The binder, a nanobody, covers a patch of serine acetyltransferase from Enterobacterales where short strands meet several loops, with hydrophobic side chains lying among polar and positively charged ones. All structures and outcomes here are computer predictions of binding, not measurements.

The target sequence is: MRTETKYKIYADFFRASRKSGIARLIKSLFQQNYVGFNYIFTLRLHNDFHAKKRNIFERICFRLLVKNLKRLQIKYGIEIPHQASIGEGLLIPHFGGIVIHPNVKIGKNCTILQGVTIGNNLFKSREDVATIGDNVTIAAGAKIVGPVTIGDNVTIGANSVVTSDIEPNCIVAGMPAKIISRKESIVLNTDYLSFDEYQKR

The starting nanobody is: EVQLVESGGGLVQPGGSLRLSCAASGRTSSIFQMGWFRQAPGQEREFVALITWDGSYTDYSDSAKGRFTISRDNAKNTVYLQMNSLKPEDTGVYFCAAQLNLASMELYWGQGTQVTVSS

Predicted starting complex, target first:
Amino acid sequence: MRTETKYKIYADFFRASRKSGIARLIKSLFQQNYVGFNYIFTLRLHNDFHAKKRNIFERICFRLLVKNLKRLQIKYGIEIPHQASIGEGLLIPHFGGIVIHPNVKIGKNCTILQGVTIGNNLFKSREDVATIGDNVTIAAGAKIVGPVTIGDNVTIGANSVVTSDIEPNCIVAGMPAKIISRKESIVLNTDYLSFDEYQKR
Amino acid sequence: EVQLVESGGGLVQPGGSLRLSCAASGRTSSIFQMGWFRQAPGQEREFVALITWDGSYTDYSDSAKGRFTISRDNAKNTVYLQMNSLKPEDTGVYFCAAQLNLASMELYWGQGTQVTVSS
Repeated sequence: MRTETKYKIYADFFRASRKSGIARLIKSLFQQNYVGFNYIFTLRLHNDFHAKKRNIFERICFRLLVKNLKRLQIKYGIEIPHQASIGEGLLIPHFGGIVIHPNVKIGKNCTILQGVTIGNNLFKSREDVATIGDNVTIAAGAKIVGPVTIGDNVTIGANSVVTSDIEPNCIVAGMPAKIISRKESIVLNTDYLSFDEYQKR
Repeated sequence: EVQLVESGGGLVQPGGSLRLSCAASGRTSSIFQMGWFRQAPGQEREFVALITWDGSYTDYSDSAKGRFTISRDNAKNTVYLQMNSLKPEDTGVYFCAAQLNLASMELYWGQGTQVTVSS
């Protein structure tokens, strides 16, 4: 497993639990309150296998990973495809009704609540979708529609519809989403080691 | 699974007005947004206006802003395009379109209605 993948899994697990270490991680995969992390972990493993040459045994493991990822997607309603580019520290506190377009780009420390859709706008572009910065919180039921840029440290309020670019360091809400505060979002459990610090251990 | 039927096209003099209608039928509860494209002879279809199914958001092309207004009637599953201050360059076939969800690969299309602006 590549060091970059190990780091993402470390950061994702820390966001979900404030814990680290392989024994605690494995234990969490059997607990229902870690469904979001279990999905993210499976997604990170899938992308690590996809990015490298595989021997015969690794190809069998990859097929099992693909099947398990589809099972989790159907069972828990989490549709985040492996093509989506998502930085470390992804947090999914609640499952259900999550749909992410494969061309979406998301920075680090994103929080995605249940019922969130990040998709296209076929009236503008088939394939162009959102680019989302670091430390963004997307509250329950929010929709991000079409090619928009969302700056760092943005909070998107519940059931909001985002159709325009959002400057960094604000809170937006409504249909369509409008700035309601210029304070930065507070993102929990981001005090994990940097990549450089992680590599020294 | 959704059918769209346009009406209200016709011939109008420059500076005149028309109101287009698009009636949706079938599984209309699945519609996320509807809107209009137009196509002049020899040209590609171009975006004109859209409205979300709940009416909360509208958007317009640059050429439509200030002259066209998109609206909806919840009771009739119908979207309207009020076109004012019409110009000869607005001439074309106006197509209604619907998007059912934000991961859809294709729009649903109506048959089109002709709008001609000439003296």

Residues are numbered sequentially along each chain, not by an antibody scheme. Each trial is built on and compared with the template, the best design so far.

What happens with asparagine in place of Gly35, in the binder's CDR1, and isoleucine in place of Glu106, in CDR3? Predicted affinity decreases sharply, and no reliable bound structure emerges. In the template, Gly35 grazes target Phe123, while Glu106 forms a salt bridge with target Arg126. Asparagine may crowd the ring and isoleucine cannot pair with the charge, but their effects cannot be separated.

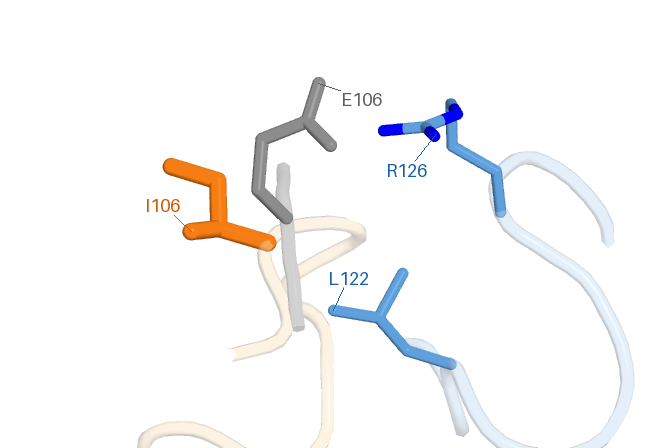
Isoleucine (orange) in place of Glu106 (gray), overlaid on the template's pose, with target Leu122 and Arg126 (blue). Only one of the repeated predictions is pictured each time, with dashes for its possible hydrogen bonds; the description keeps to bonds found in a majority of the models.

How does the binder fare with isoleucine in place of Gly35, proline in place of Asp54 in CDR2, and alanine in place of Leu107 in CDR3? The combination is computed to be highly unfavorable, leaving the binding mode uncertain. Asp54 has no lasting target contact, but Leu107 rests against target Leu122 and Phe123. Shortening it probably removes hydrophobic contact, while isoleucine may crowd Phe123.

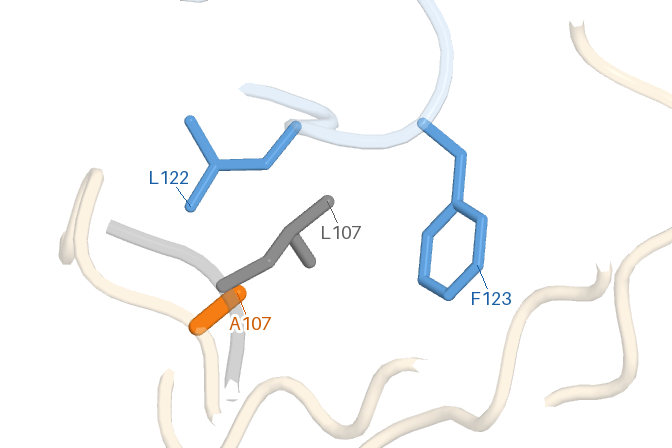
Alanine in place of Leu107, overlaid on the template's pose, with target Leu122 and Phe123.

What about methionine in place of Gln33 in CDR1, with histidine in place of Tyr57 in CDR2? Predicted affinity increases, and this design becomes the template. Gln33 hydrogen-bonds to target Asn121 and touches Phe123; methionine gives up the bond and lies against both, plausibly a better partner for the aromatic ring. Histidine loses the tyrosine's contact with target Pro176, but stays against Thr163 and adds a hydrogen bond to it. Either substitution could supply the gain.

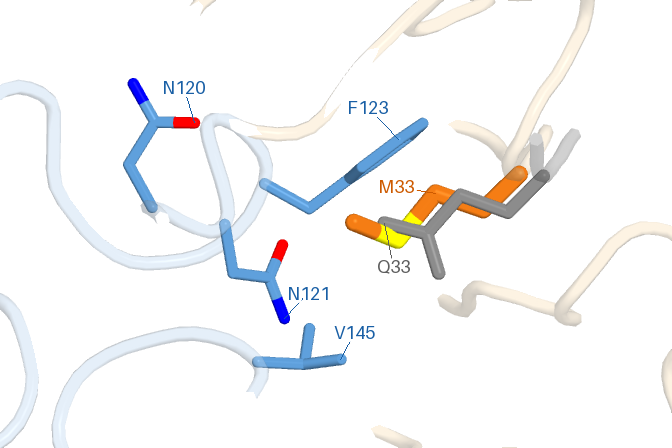
Methionine in place of Gln33, with target Asn120, Asn121, Phe123 and Val145.

What does methionine in place of Ala103, in CDR3, do? It is computed to be favorable and is carried forward. Alanine only brushes target Val99 and Asn120, whereas methionine reaches Val99, Ile100 and His101. Binder Phe32 also gains contact with target Lys143. The long, flexible side chain seems to cover surface that alanine leaves unused.

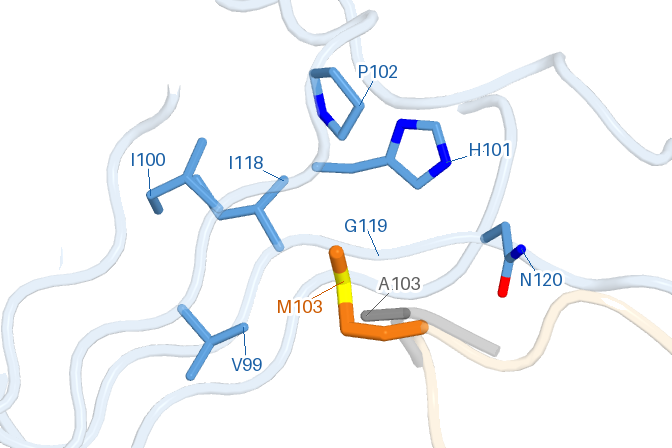
Methionine in place of Ala103, with target Val99, Ile100, His101 and Asn120.

What follows from tyrosine in place of His57, together with leucine in place of Gln99 in CDR3? Predicted affinity decreases steeply, with no dependable pose. Gln99 hydrogen-bonds to target Asn120 and the backbone of Leu122, bonds that a leucine side chain cannot make. The starting design accommodates Tyr57, so suspicion falls mainly on losing the glutamine, although this trial does not isolate it.

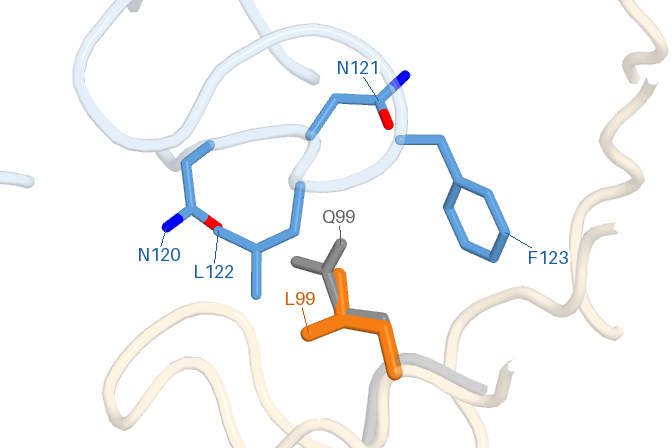
Leucine in place of Gln99, overlaid on the template's pose, with target Asn120 and Leu122.

How does tyrosine in place of Met103 compare? This substitution is computed to be unfavorable, so methionine stays. Tyrosine keeps contact with target Val99 but loses Ile100 and His101. A rigid ring probably cannot follow this surface as methionine does.

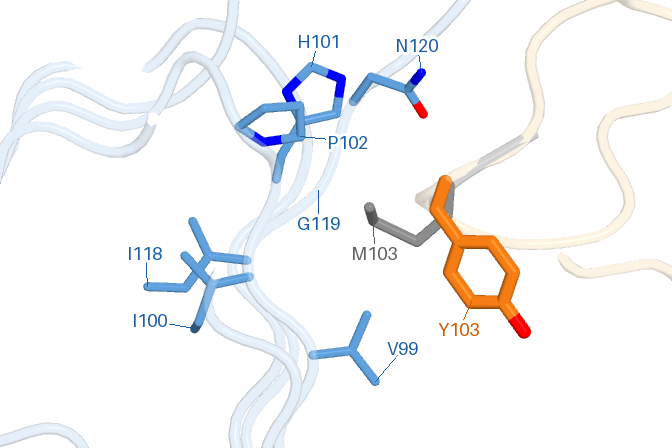
Tyrosine in place of Met103, with target Val99, Ile100 and His101.

What comes of tyrosine in place of Phe32 in CDR1 and leucine in place of Asp59 in CDR2? There is a large decrease in predicted affinity, and the binder cannot be placed with confidence. Phe32 sits against target Lys143 and Val145, where an added hydroxyl may be awkward. Asp59 forms a salt bridge with target Lys124, which leucine cannot preserve. Either change might be responsible.

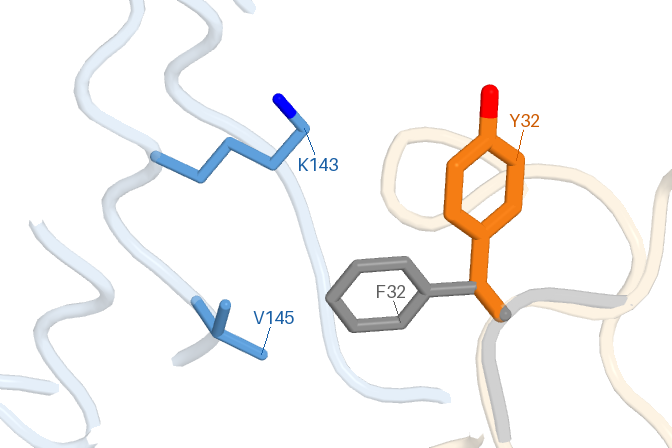
Tyrosine in place of Phe32, overlaid on the template's pose, with target Lys143 and Val145.

What is the effect of isoleucine in place of Ser104, in CDR3? Predicted affinity decreases, and the template stands. Both residues hydrogen-bond to target Asn120 through their own backbone, so the contacts do not explain the loss. A bulky, branched side chain may suit the loop's shape less well.

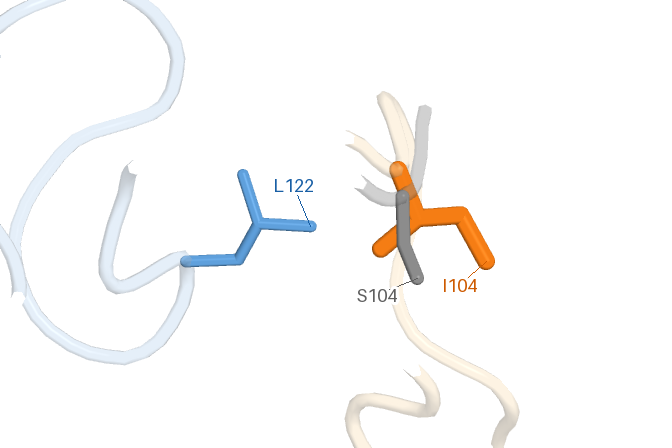
Isoleucine in place of Ser104, with target Leu122.

And valine in place of Gly35, on its own? The result is computed to be strongly unfavorable, with no trustworthy complex. Glycine has no side chain and lies just within reach of target Phe123. Its value is probably the room it leaves for that ring, which even valine would intrude on.

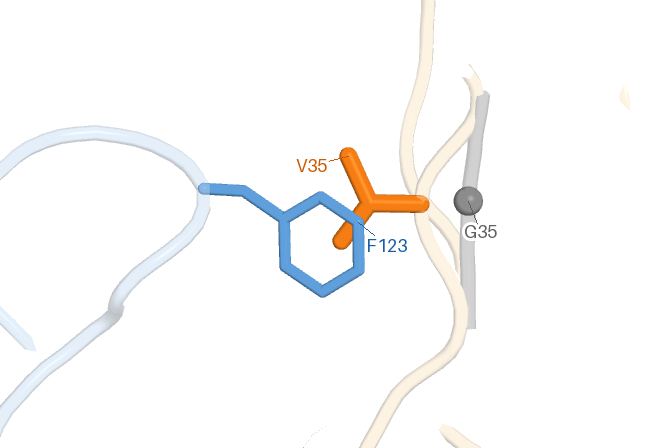
Valine in place of Gly35, overlaid on the template's pose, with target Phe123.

What if the binder has tyrosine in place of Met34 in CDR1, plus glycine in place of Ala97 and phenylalanine in place of Ser104 in CDR3? Predicted affinity decreases greatly, and the pose is unresolved. Met34 only skims target Phe123, whereas Ala97 supports it with a methyl group that glycine lacks. Phenylalanine adds bulk where the binder's backbone bonds to target Asn120. No single cause can be assigned.

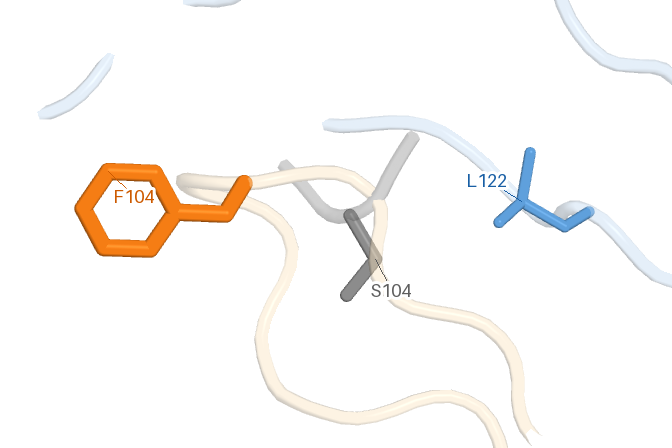
Phenylalanine in place of Ser104, overlaid on the template's pose, with target Leu122.

Where do phenylalanine in place of Gly35, glutamate in place of Asp59 and leucine in place of Met103 lead? Together they are computed to be very unfavorable, giving no credible docking arrangement. Glutamate retains the charge that pairs with target Lys124, and leucine remains hydrophobic, though it may not reach target His101. Filling the space beside target Phe123 is the likeliest problem, given the valine result.

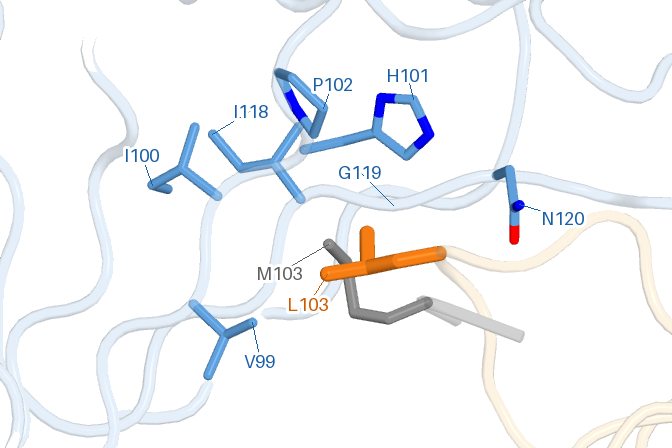
Leucine in place of Met103, overlaid on the template's pose, with target Val99, Ile100 and His101.

How does CDR3 respond to threonine in place of Gln99, with phenylalanine in place of both Leu102 and Ser104? A steep decrease in predicted affinity follows, without a convincing bound structure. Threonine may be too short for the glutamine's bonds to target Asn120 and Leu122. Leu102 nestles against target Thr117, Gly119, Lys143 and Val145, and bonds backbone to backbone with Asn120. Rings at binder positions 102 and 104 could disturb that fit.

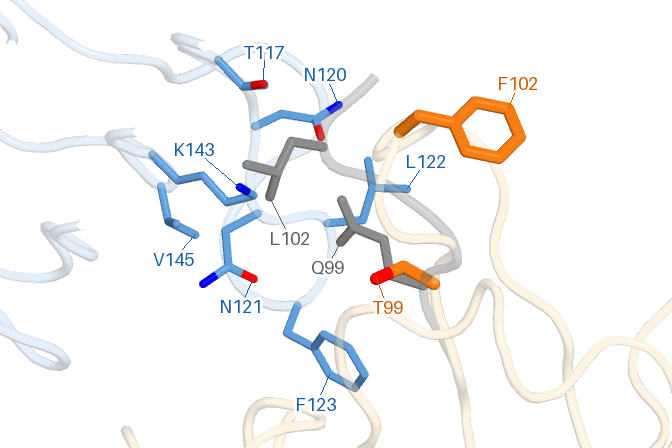
Phenylalanine in place of Leu102 and threonine in place of Gln99, overlaid on the template's pose, with target Thr117, Asn120, Leu122 and Val145.

What does phenylalanine in place of His57 bring? Predicted affinity is essentially unchanged, and histidine is kept. Phenylalanine still lies against target Thr163 but makes no hydrogen bond. That bond therefore seems dispensable when another ring provides the contact.

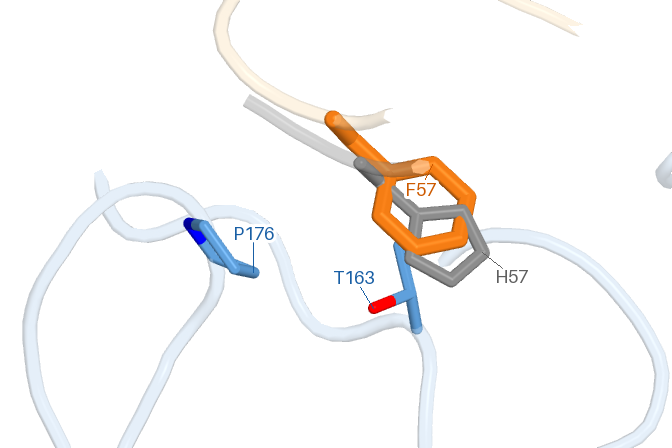
Phenylalanine in place of His57, with target Thr163 and Pro176.

What results from lysine in place of Gly35 and threonine in place of Leu107? The pair is computed to be severely unfavorable, and no pose is well supported. Lysine would bring bulk and charge beside target Phe123, while threonine offers less hydrophobic surface to Phe123 and Leu122. Both are plausible costs.

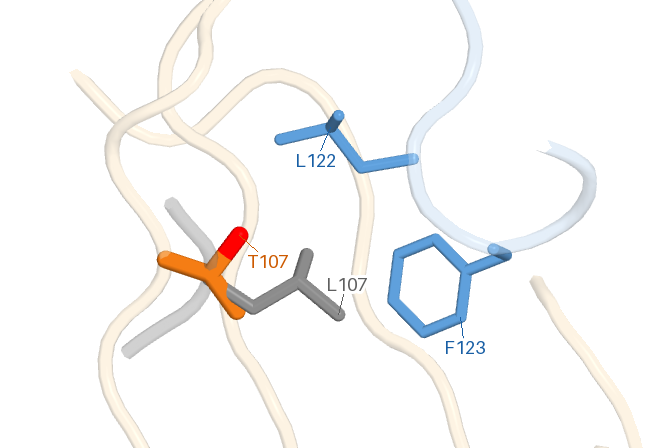
Threonine in place of Leu107, overlaid on the template's pose, with target Leu122 and Phe123.

What about serine in place of Asn101, alanine in place of Met105 and arginine in place of Leu107, all in CDR3? Predicted affinity decreases, so none is retained. Serine, like asparagine, just grazes target Asn120, and alanine preserves the backbone bond to target Arg126. Arginine stays against target Leu122 and gains a hydrogen bond to its backbone, but loses Phe123. Binder Phe47 also loses contact with target Lys124. The new bond may not repay the lost packing.

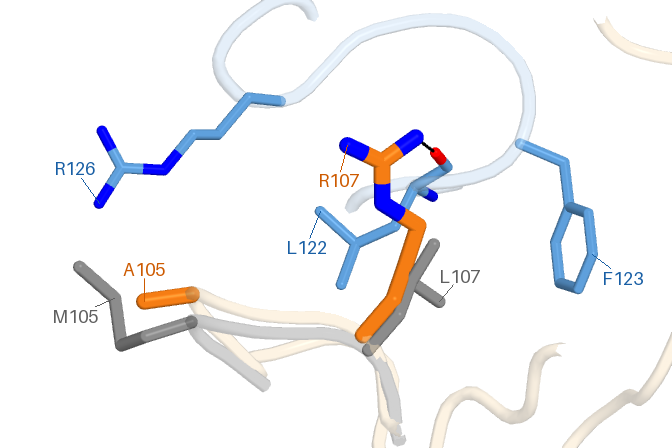
Arginine in place of Leu107 and alanine in place of Met105, with target Leu122, Phe123 and Arg126.

What happens with arginine in place of Trp53 and phenylalanine in place of Ser56, both in CDR2, plus alanine in place of Ser104? Predicted affinity increases, and all three enter the template. Neither residue at binder position 53 holds a steady target contact, and Ala104 keeps the backbone bond to target Asn120. Ser56 touches only target Met175, whereas phenylalanine spreads across Val161, Met175 and Pro176. This hydrophobic contact is the likeliest source of the gain, though it is not tested alone. Binder Phe32 meanwhile loses contact with target Lys143.

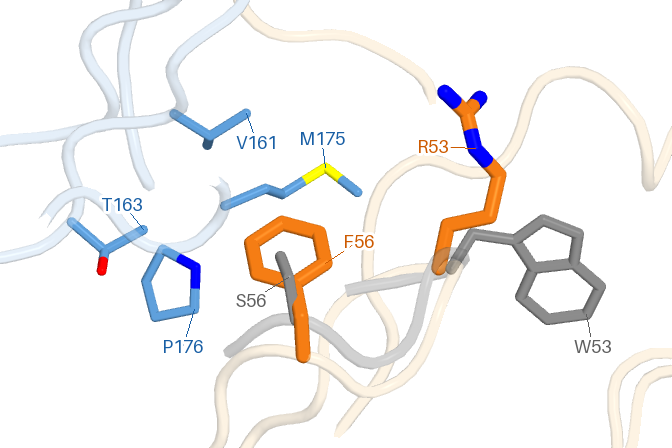
Phenylalanine in place of Ser56 and arginine in place of Trp53, with target Val161, Met175 and Pro176.

This template is the best design overall, with a confidently modelled interface and far higher predicted affinity than the start. It carries Met33, Arg53, Phe56, His57, Met103 and Ala104.

Its sequence is: EVQLVESGGGLVQPGGSLRLSCAASGRTSSIFMMGWFRQAPGQEREFVALITRDGFHTDYSDSAKGRFTISRDNAKNTVYLQMNSLKPEDTGVYFCAAQLNLMAMELYWGQGTQVTVSS

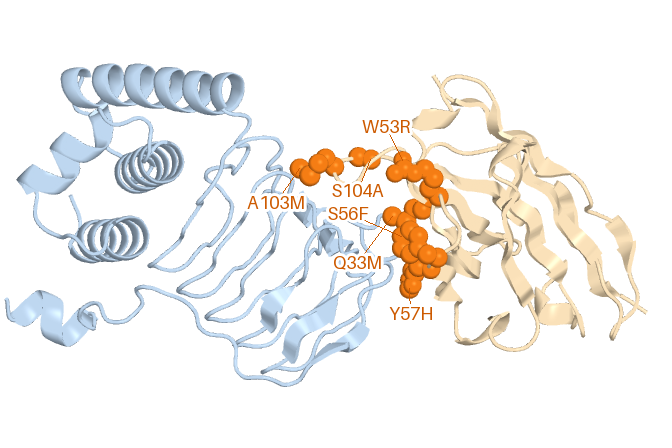
The final complex, with the target pale blue, the binder pale orange and side chains that differ from the start as orange spheres.

The predictions favor a binder that surrounds target Phe123 with hydrophobic side chains, here Met33, Ala97, Leu107 and the framework's Phe37, Phe47 and Leu50, while Gly35 leaves room. Polar contacts frame this center: binder Gln99 and the CDR3 backbone bond to the target's Asn120 to Leu122 stretch, while binder Asp59 and Glu106 pair with target Lys124 and Arg126.

Farther out, the favored binder has Phe32 and Leu102 against target Val145, a flexible methionine at 103 against target Val99 and His101, and rings at 56 and 57 over target Val161, Thr163, Met175 and Pro176. Single substitutions argue against valine at binder position 35, tyrosine at 103 and isoleucine at 104. Combined substitutions suggest, less directly, avoiding any side chain at 35, bulk at 104, and the loss of Gln99, Leu107 or either salt bridge.